A phenylalanine sits on one helix of this target, a hemerythrin HHE cation binding domain-containing protein from Cocleimonas, at a site that mixes greasy and polar side chains and runs out onto a loop. A 63-residue minibinder lays two helices across that surface.

Target sequence: MPSLKVFSHKKKTKELAKESANNTVSSKPSISNSNNLKNDINSILHTYDVSLIGALENDHIQIMALYRKALKQAREKDIVSLQLTLVEFATEFTNHIQIEDERLYSYLKMMASSKSSTEQKVVAKFSSEMKNISISIFSFLSQSPCIPVTEDNIEFFLEEFKQMGALLEERIEREEKILYPIYKSSRKVVDIS

Starting binder: MTKKELEERIEKAADAFAYIMKKFTGKDDDEIKKEVEKFKEYFKANIDYAFDLLDKRNKKKDE

Backbone model:
Amino acid sequence: MPSLKVFSHKKKTKELAKESANNTVSSKPSISNSNNLKNDINSILHTYDVSLIGALENDHIQIMALYRKALKQAREKDIVSLQLTLVEFATEFTNHIQIEDERLYSYLKMMASSKSSTEQKVVAKFSSEMKNISISIFSFLSQSPCIPVTEDNIEFFLEEFKQMGALLEERIEREEKILYPIYKSSRKVVDIS
Amino acid sequence: MTKKELEERIEKAADAFAYIMKKFTGKDDDEIKKEVEKFKEYFKANIDYAFDLLDKRNKKKDE
Repeated sequence: MPSLKVFSHKKKTKELAKESANNTVSSKPSISNSNNLKNDINSILHTYDVSLIGALENDHIQIMALYRKALKQAREKDIVSLQLTLVEFATEFTNHIQIEDERLYSYLKMMASSKSSTEQKVVAKFSSEMKNISISIFSFLSQSPCIPVTEDNIEFFLEEFKQMGALLEERIEREEKILYPIYKSSRKVVDIS
Repeated sequence: MTKKELEERIEKAADAFAYIMKKFTGKDDDEIKKEVEKFKEYFKANIDYAFDLLDKRNKKKDE
């Protein structure tokens, strides 16, 4: 819909020196390249990144460590530590999901567009399922009736937290066992030709 | 970590949350704004409770 067509014909940009820095019409590389930059950013985001999977797996290790720490704190009724750990968990999880969507899923959608219809459907279905799991985890983080978590509601919190943990483990396992290998084996950069 | 630092972390997480929910659900901006405020309220309530509890524990030790 509206986010599409941002198209400004190029201005002449043959000059590099500092002279135009004063006038600021802007910036430039960022603005005149803003329309070309959007195409360039899409191309860069759709280039295979050899370090991406390792970074995402590292995120998974940290997120699971925070989950297990919070789980132990909840079982011990260490409410103060639990609440602080939940903040850290939310921080790591939201950041991880955003990076994964911008880098991993965007790349897989682009690569699937050049493959068979069956493979396109597998990627789309997997992506949709992982988004739904993430939405469910975010619902736990933002709409829990335990506002805040207290000694009075800790047993109810613990039961819901374990349900969220099962979703989290399912997401991580499916991504690492199915999706991440697909990313690694699809090391076919956008065809430069 | 101080209370202010935790609150700053939640504001940053709320920005990522807003991006995610808008993109994943397609809800309009007003609905997303409401969900972001609930996200912040939940964690701010947790932070406030944790620091109030620490203050009460310190007072009991003094008594």

Every structure here is predicted, and every effect comes from comparing computed interfaces, not from measurement. Mutations are always in the binder, and each variant is judged against the parent sequence, the best design up to that point.

## Variant 1: Mostly the first helix

When Tyr19→Lys + Ile20→Leu + Phe24→Asp + Asn46→Leu is introduced into the parent sequence, predicted binding declines sharply. The binder can no longer be placed reliably. Phe24 had touched the target's Ile97, Asp101, Lys131 and Ile135, so an aspartate may both uncover greasy surface and repel Asp101, though no single mutation can be blamed.

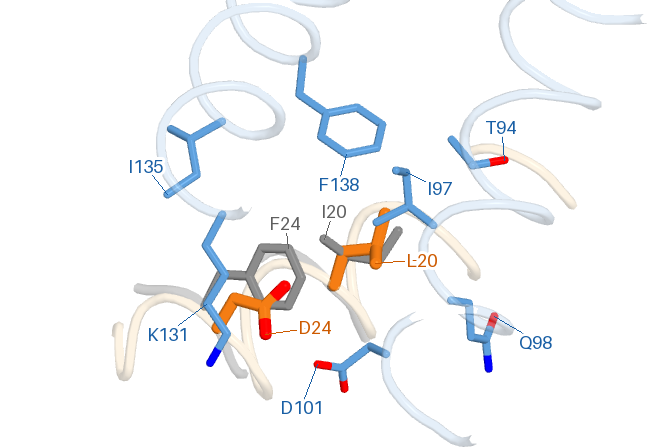
Ile20→Leu and Phe24→Asp are overlaid on the parent's pose, with old side chains gray, new ones orange, and target residues such as Ile97, Asp101 and Phe138 blue. Only one of the repeated predictions is pictured each time, with dashes for its possible hydrogen bonds; the text goes by what most predictions agree on, which may be fewer bonds.

## Variant 2: Three charges and a leucine

The Ile20→Lys + Phe39→Lys + Tyr49→Leu + Arg57→Asp variant is expected to bind far less tightly than the parent sequence, and it yields no trustworthy complex. Ile20 had nestled among the target's Thr94, Ile97, Gln98 and Phe138, with Phe39 also against Thr94. Burying lysines there is plausibly costly.

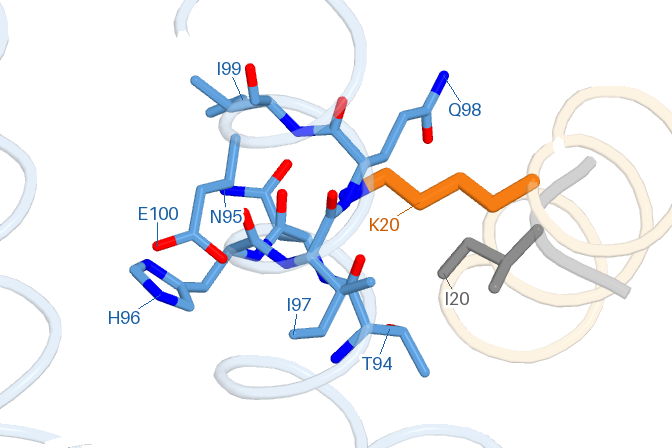
Ile20→Lys is overlaid on the parent's pose beside target Thr94, Ile97 and Gln98.

## Variant 3: Four hydrophobic positions

For the binder carrying Phe17→Tyr + Ile20→Leu + Phe43→Glu + Leu53→Phe, modelled association is disfavored relative to the parent sequence. Tyr17 and Leu20 still meet the target's Phe138, but Glu43 only grazes the target patch of Leu86, Val87, Ala90 and Leu141 that Phe43 covered. A charge facing that oily patch is the likeliest culprit, although it is not tested alone.

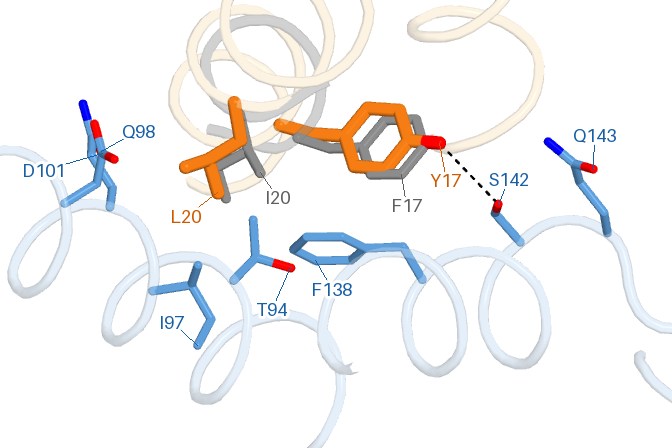
Ile20→Leu and Phe17→Tyr appear with target Ile97, Gln98 and Phe138.

## Variant 4: A hydroxyl at position 39

In the Phe39→Tyr variant, predicted recognition of the target is poorer. The ring stays against the target's Ser142 but trades its packing with Thr94 for a hydrogen bond. That bond may not repay the cost of taking a hydroxyl out of water.

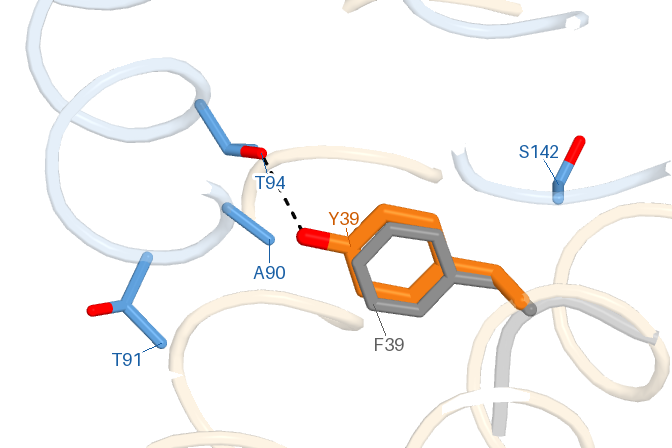
Phe39→Tyr is shown with target Thr94 and Ser142.

## Variant 5: Alanine at position 49

Tyr49→Ala is worth a look, because it improves predicted binding. The tyrosine had touched the target's Ile79, Gln83, Pro148 and Thr150, of which alanine keeps only Pro148, while the binder's Ala50 gains the target's Leu84. Perhaps removing the ring lets the helix settle more comfortably. This variant becomes the parent sequence.

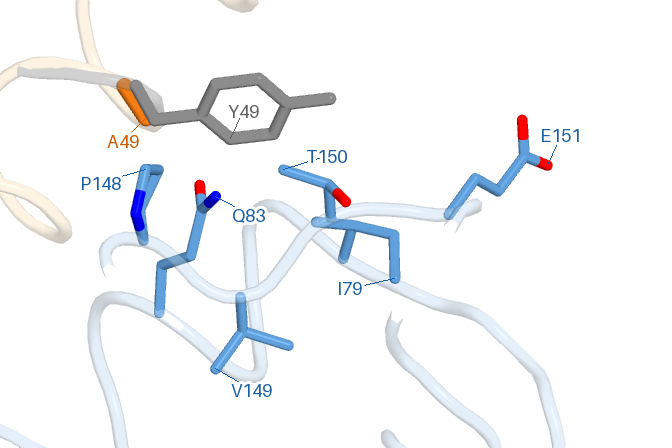
Tyr49→Ala is shown with target Ile79, Gln83, Pro148 and Thr150.

## Variant 6: Leucine in the loop

When Lys27→Leu is introduced into the parent sequence, computed binding holds steady. The lysine had no lasting partner, and the leucine merely brushes the target's Ser3. Some packing along the binder's first helix slips away, and the mutation is not kept.

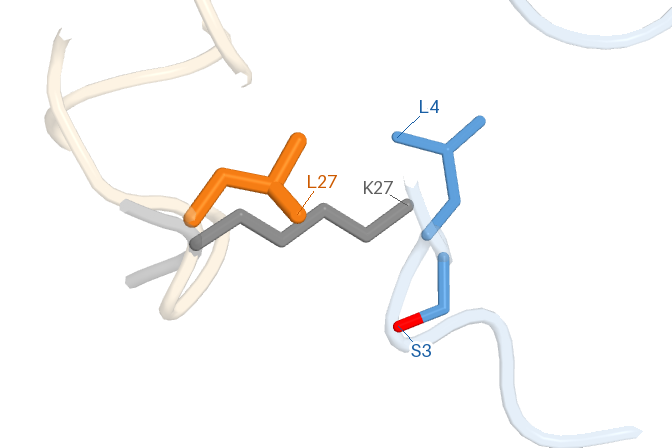
Lys27→Leu appears with target Ser3 and Leu4.

## Variant 7: Mostly the second helix

The Phe17→Leu + Phe39→Met + Asn46→Gly + Ala50→Glu variant is predicted to bind much less tightly than the parent sequence, with no dependable bound arrangement. Two interface rings disappear, glycine may loosen the helix, and glutamate must fit where Ala50 sat against the target's Gln83 and Leu84. Any of these could contribute.

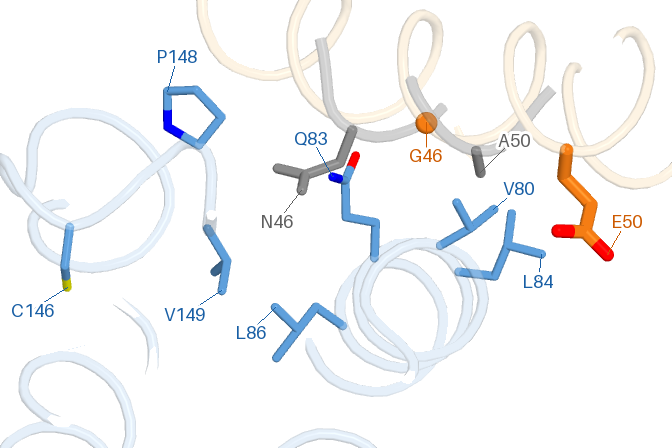
Asn46→Gly and Ala50→Glu appear with target Gln83, Leu84, Pro148 and Val149.

## Variant 8: Two rings, a serine and a proline

For the binder carrying Ile20→Phe + Phe39→Trp + Ala50→Ser + Arg57→Pro, predicted association is strongly disfavored, and its position on the target is uncertain. The bulkier residues may crowd the target's Thr94, which both Ile20 and Phe39 touched. Proline could also distort the helix where Arg57 met the target's Val80.

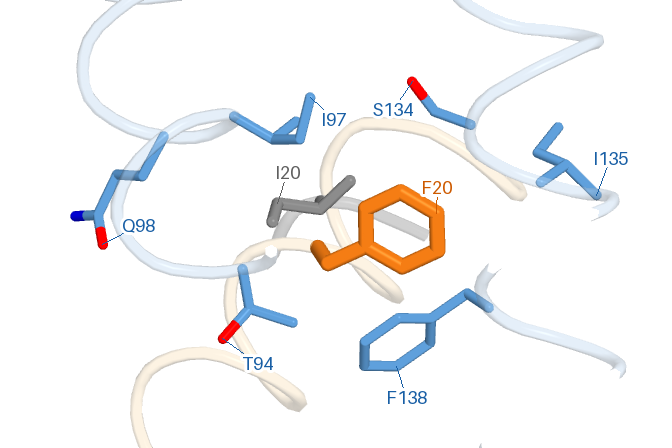
Ile20→Phe is shown with target Thr94, Ile97, Gln98 and Phe138.

## Variant 9: An isomer at position 20

In the Ile20→Leu variant, modelled recognition of the target is intact. Leucine lets go of the target's Thr94 but holds Ile97, Gln98 and Phe138, suggesting that this spot accepts either branching pattern. The parent sequence stays as it is.

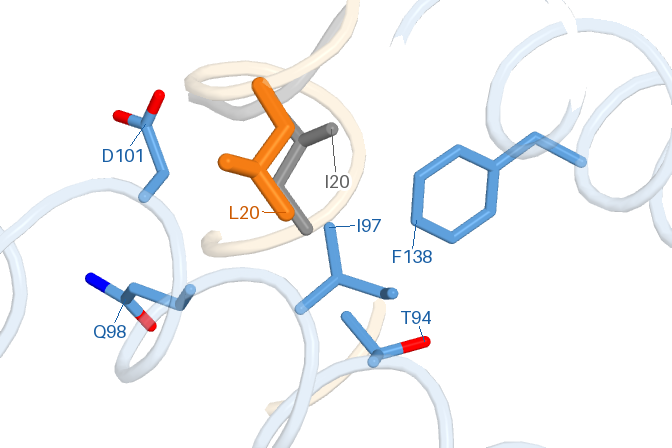
Ile20→Leu appears with target Thr94, Ile97, Gln98 and Phe138.

## Variant 10: Asparagine at position 50

Ala50→Asn deserves a look, because it severely impairs predicted binding. Asparagine reaches the target's Val80 as well as Gln83 and Leu84, but the hydrogen bond from the binder's backbone to Gln83 is lost. The helix probably needs a small side chain here to approach closely.

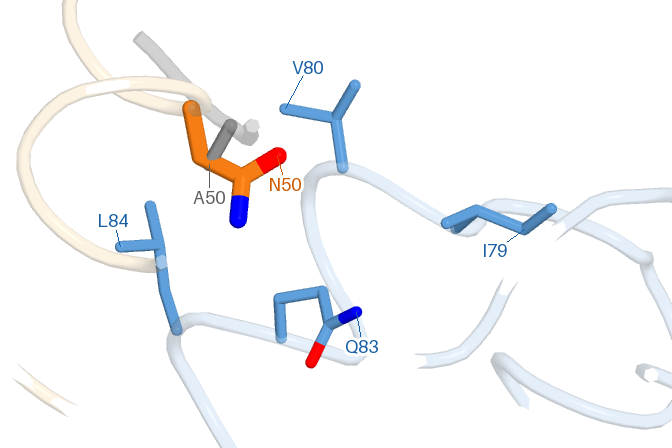
Ala50→Asn is shown with target Val80, Gln83 and Leu84.

## Variant 11: Both helices and the loop

When Leu6→Tyr + Ile20→Leu + Lys27→Leu + Leu53→Glu is introduced into the parent sequence, predicted binding improves. Tyr6 rests against the target's Leu84 and Val87, which Leu6 only skimmed. Leu27 now finds the target's Phe7, Leu20 again gives up Thr94, and Glu53 keeps the contact with Val80. Elsewhere, the binder's Glu35 gains a hydrogen bond to the target's Gln143.

The mutations at 20 and 27 were each neutral alone, so the gain may come from Tyr6, Glu53 or the combination. All four pass into the new parent sequence.

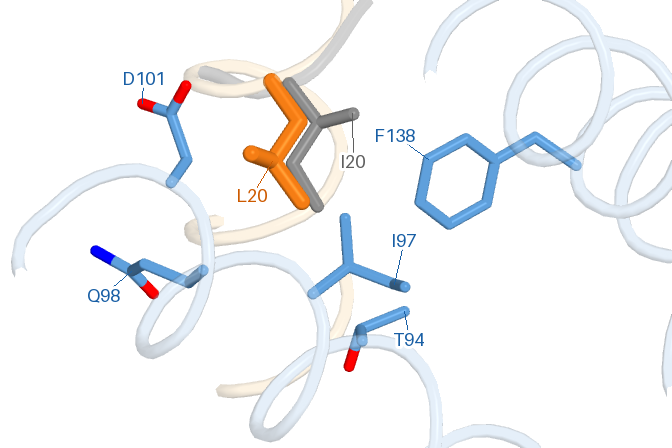
Ile20→Leu is shown near target Ile97, Gln98 and Phe138, with the old binder overlaid on the new pose.

## Variant 12: Methionine at position 54

The Leu54→Met variant is expected to bind about as well as the parent sequence. Both side chains lean on the target's Val80, which seems content with either hydrophobic partner. Leucine stays.

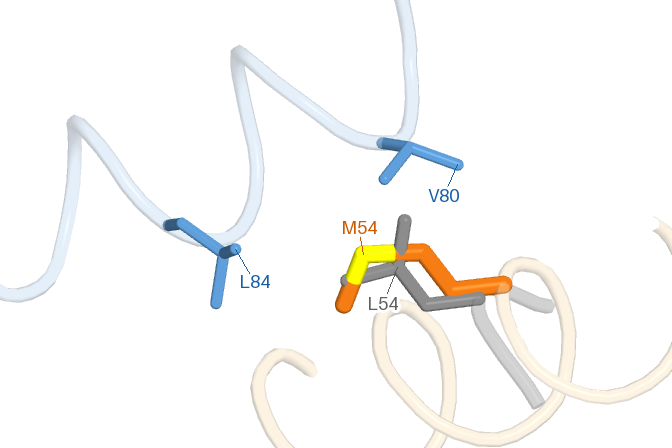
Leu54→Met appears with target Val80 and Leu84.

## Variant 13: A longer amide

For the binder carrying Asn46→Gln, computed association is on par with the parent sequence. Glutamine preserves the contacts with the target's Gln83 and Pro148 and the hydrogen bond to Val149's backbone, and adds one to Cys146's backbone. Ordering a more flexible side chain may cancel that gain, and the mutation is not adopted.

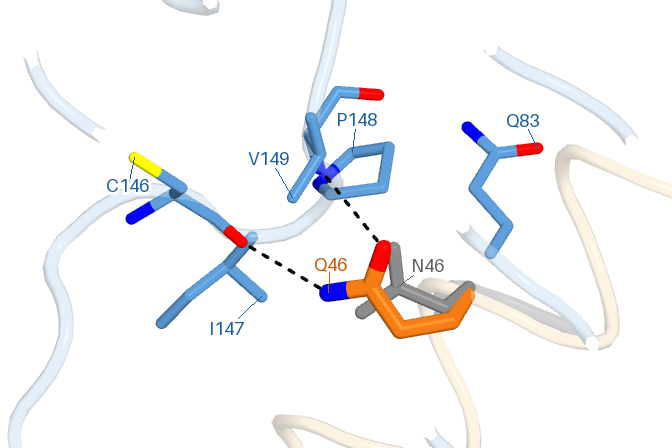
Asn46→Gln is shown with target Gln83, Cys146, Pro148 and Val149.

## Variant 14: Asparagine at position 38

In the Lys38→Asn variant, predicted recognition is essentially unchanged. Lysine only skirts the target's Ser142 and Gln143, and asparagine just Ser142, so little appears to be at stake. Lysine remains.

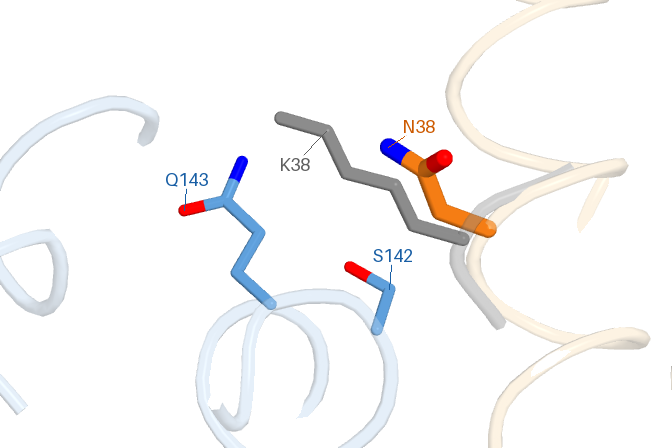
Lys38→Asn appears with target Ser142 and Gln143.

## Variant 15: Three leucines and an arginine

Ile10→Leu + Lys23→Arg + Phe24→Leu + Ala45→Leu merits a look, because it impairs modelled binding. Leu24 no longer reaches the target's Ile97 or Asp101, and Leu10 loses the target's Val87. Arg23 keeps the salt bridge to Asp101 without the accompanying packing, while Leu45 has the same partners as alanine. Thinner coverage by the first helix is a reasonable explanation.

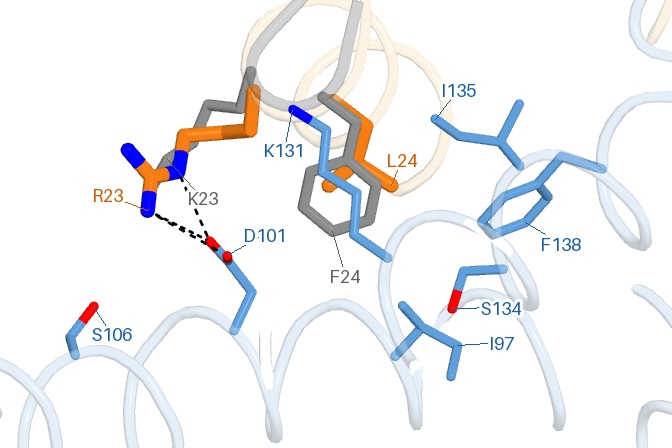
Phe24→Leu and Lys23→Arg appear with target Ile97, Asp101, Lys131 and Ile135.

## Variant 16: Histidine at position 39

When Phe39→His is introduced into the parent sequence, predicted binding declines. Packing against the target's Thr94, Leu141 and Ser142 gives way to a hydrogen bond with Ser142. As with tyrosine, a polar bond seems a poor exchange for a well-fitted nonpolar ring.

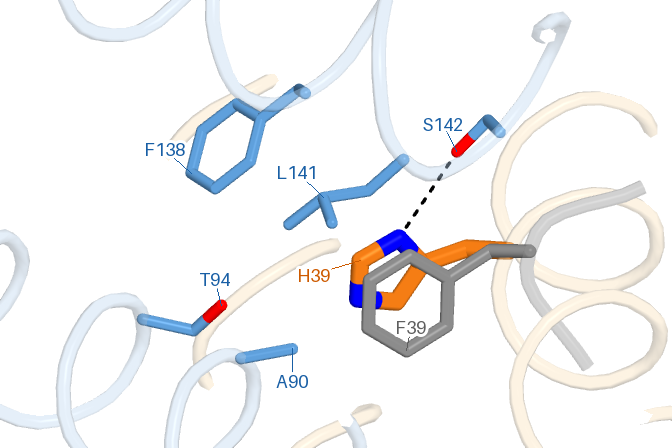
Phe39→His is shown with target Thr94, Leu141 and Ser142.

## Variant 17: Four polar side chains

The Tyr19→Lys + Phe43→Asn + Ile47→Thr + Ala49→Ser variant is predicted to bind about as well as the parent sequence, and is not carried forward. Asn43 retains only Val87 of the target's oily patch, and Lys19 and Thr47 make only glancing contact. New hydrogen bonds may compensate: Ser49 bonds to the target's Gln83, and the binder's Tyr6 and Arg9 to the target's Glu88. The contacts do not fully explain why so much lost packing is tolerated.

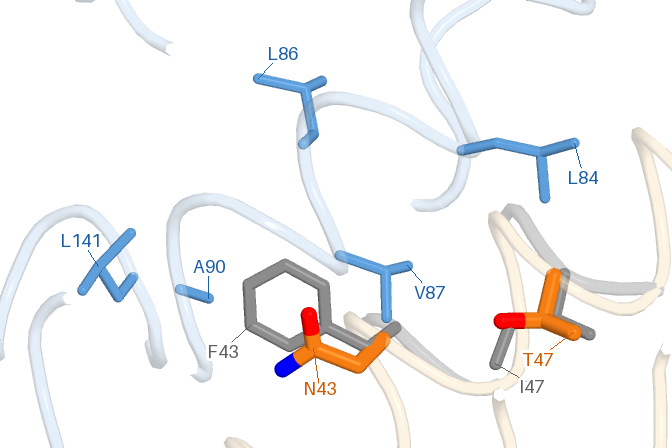
Phe43→Asn and Ile47→Thr appear with target Leu86, Val87, Ala90 and Leu141.

## What this target wants

The best design overall is variant 11, which carries Leu6→Tyr + Ile20→Leu + Lys27→Leu + Tyr49→Ala + Leu53→Glu. Its interface is confidently modelled, and its predicted binding is far better than the starting binder's.

Final binder: MTKKEYEERIEKAADAFAYLMKKFTGLDDDEIKKEVEKFKEYFKANIDAAFDELDKRNKKKDE

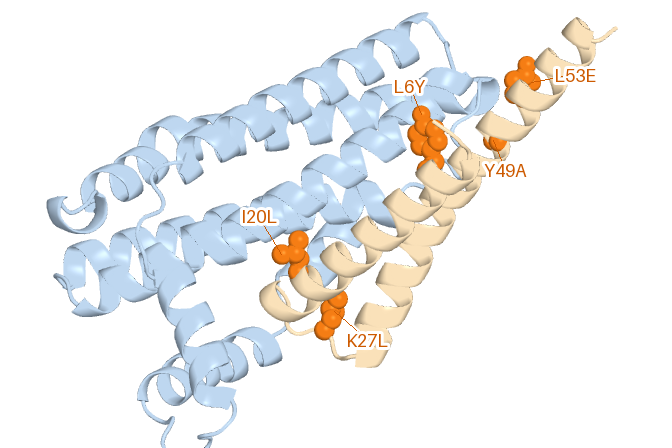
The final complex shows the target in pale blue and the binder in pale orange, with side chains that differ from the start as orange spheres.

The predictions favor a hydrophobic face over the target's Ile97, Ile135 and Phe138, supplied by the binder's Phe17, Phe24 and either isoleucine or leucine at 20. Beside it, the binder's Lys23 pairs with the target's Asp101. Binder position 39 does best with phenylalanine, as both tyrosine and histidine fall short despite their hydrogen bonds.

Near the target's Gln83, the predictions favor small side chains: alanine beats tyrosine at binder position 49 and far outdoes asparagine at 50. Either amide at 46 can reach the backbone of the target's loop, and leucine or methionine at 54 can cover the target's Val80. The binder's Tyr6 and Leu27 add contact with the target's Leu84, Val87 and Phe7, although their predicted benefit appears only within a group of mutations.

The clearest things to avoid are polar rings at binder position 39 and bulk at 49 and 50. Charges at 20, 24, 39 and 43 also look risky, on the weaker evidence of combined mutations, though a neutral asparagine at 43 is tolerated in one combination. Across this surface, the predictions favor a comfortable fit over extra contacts.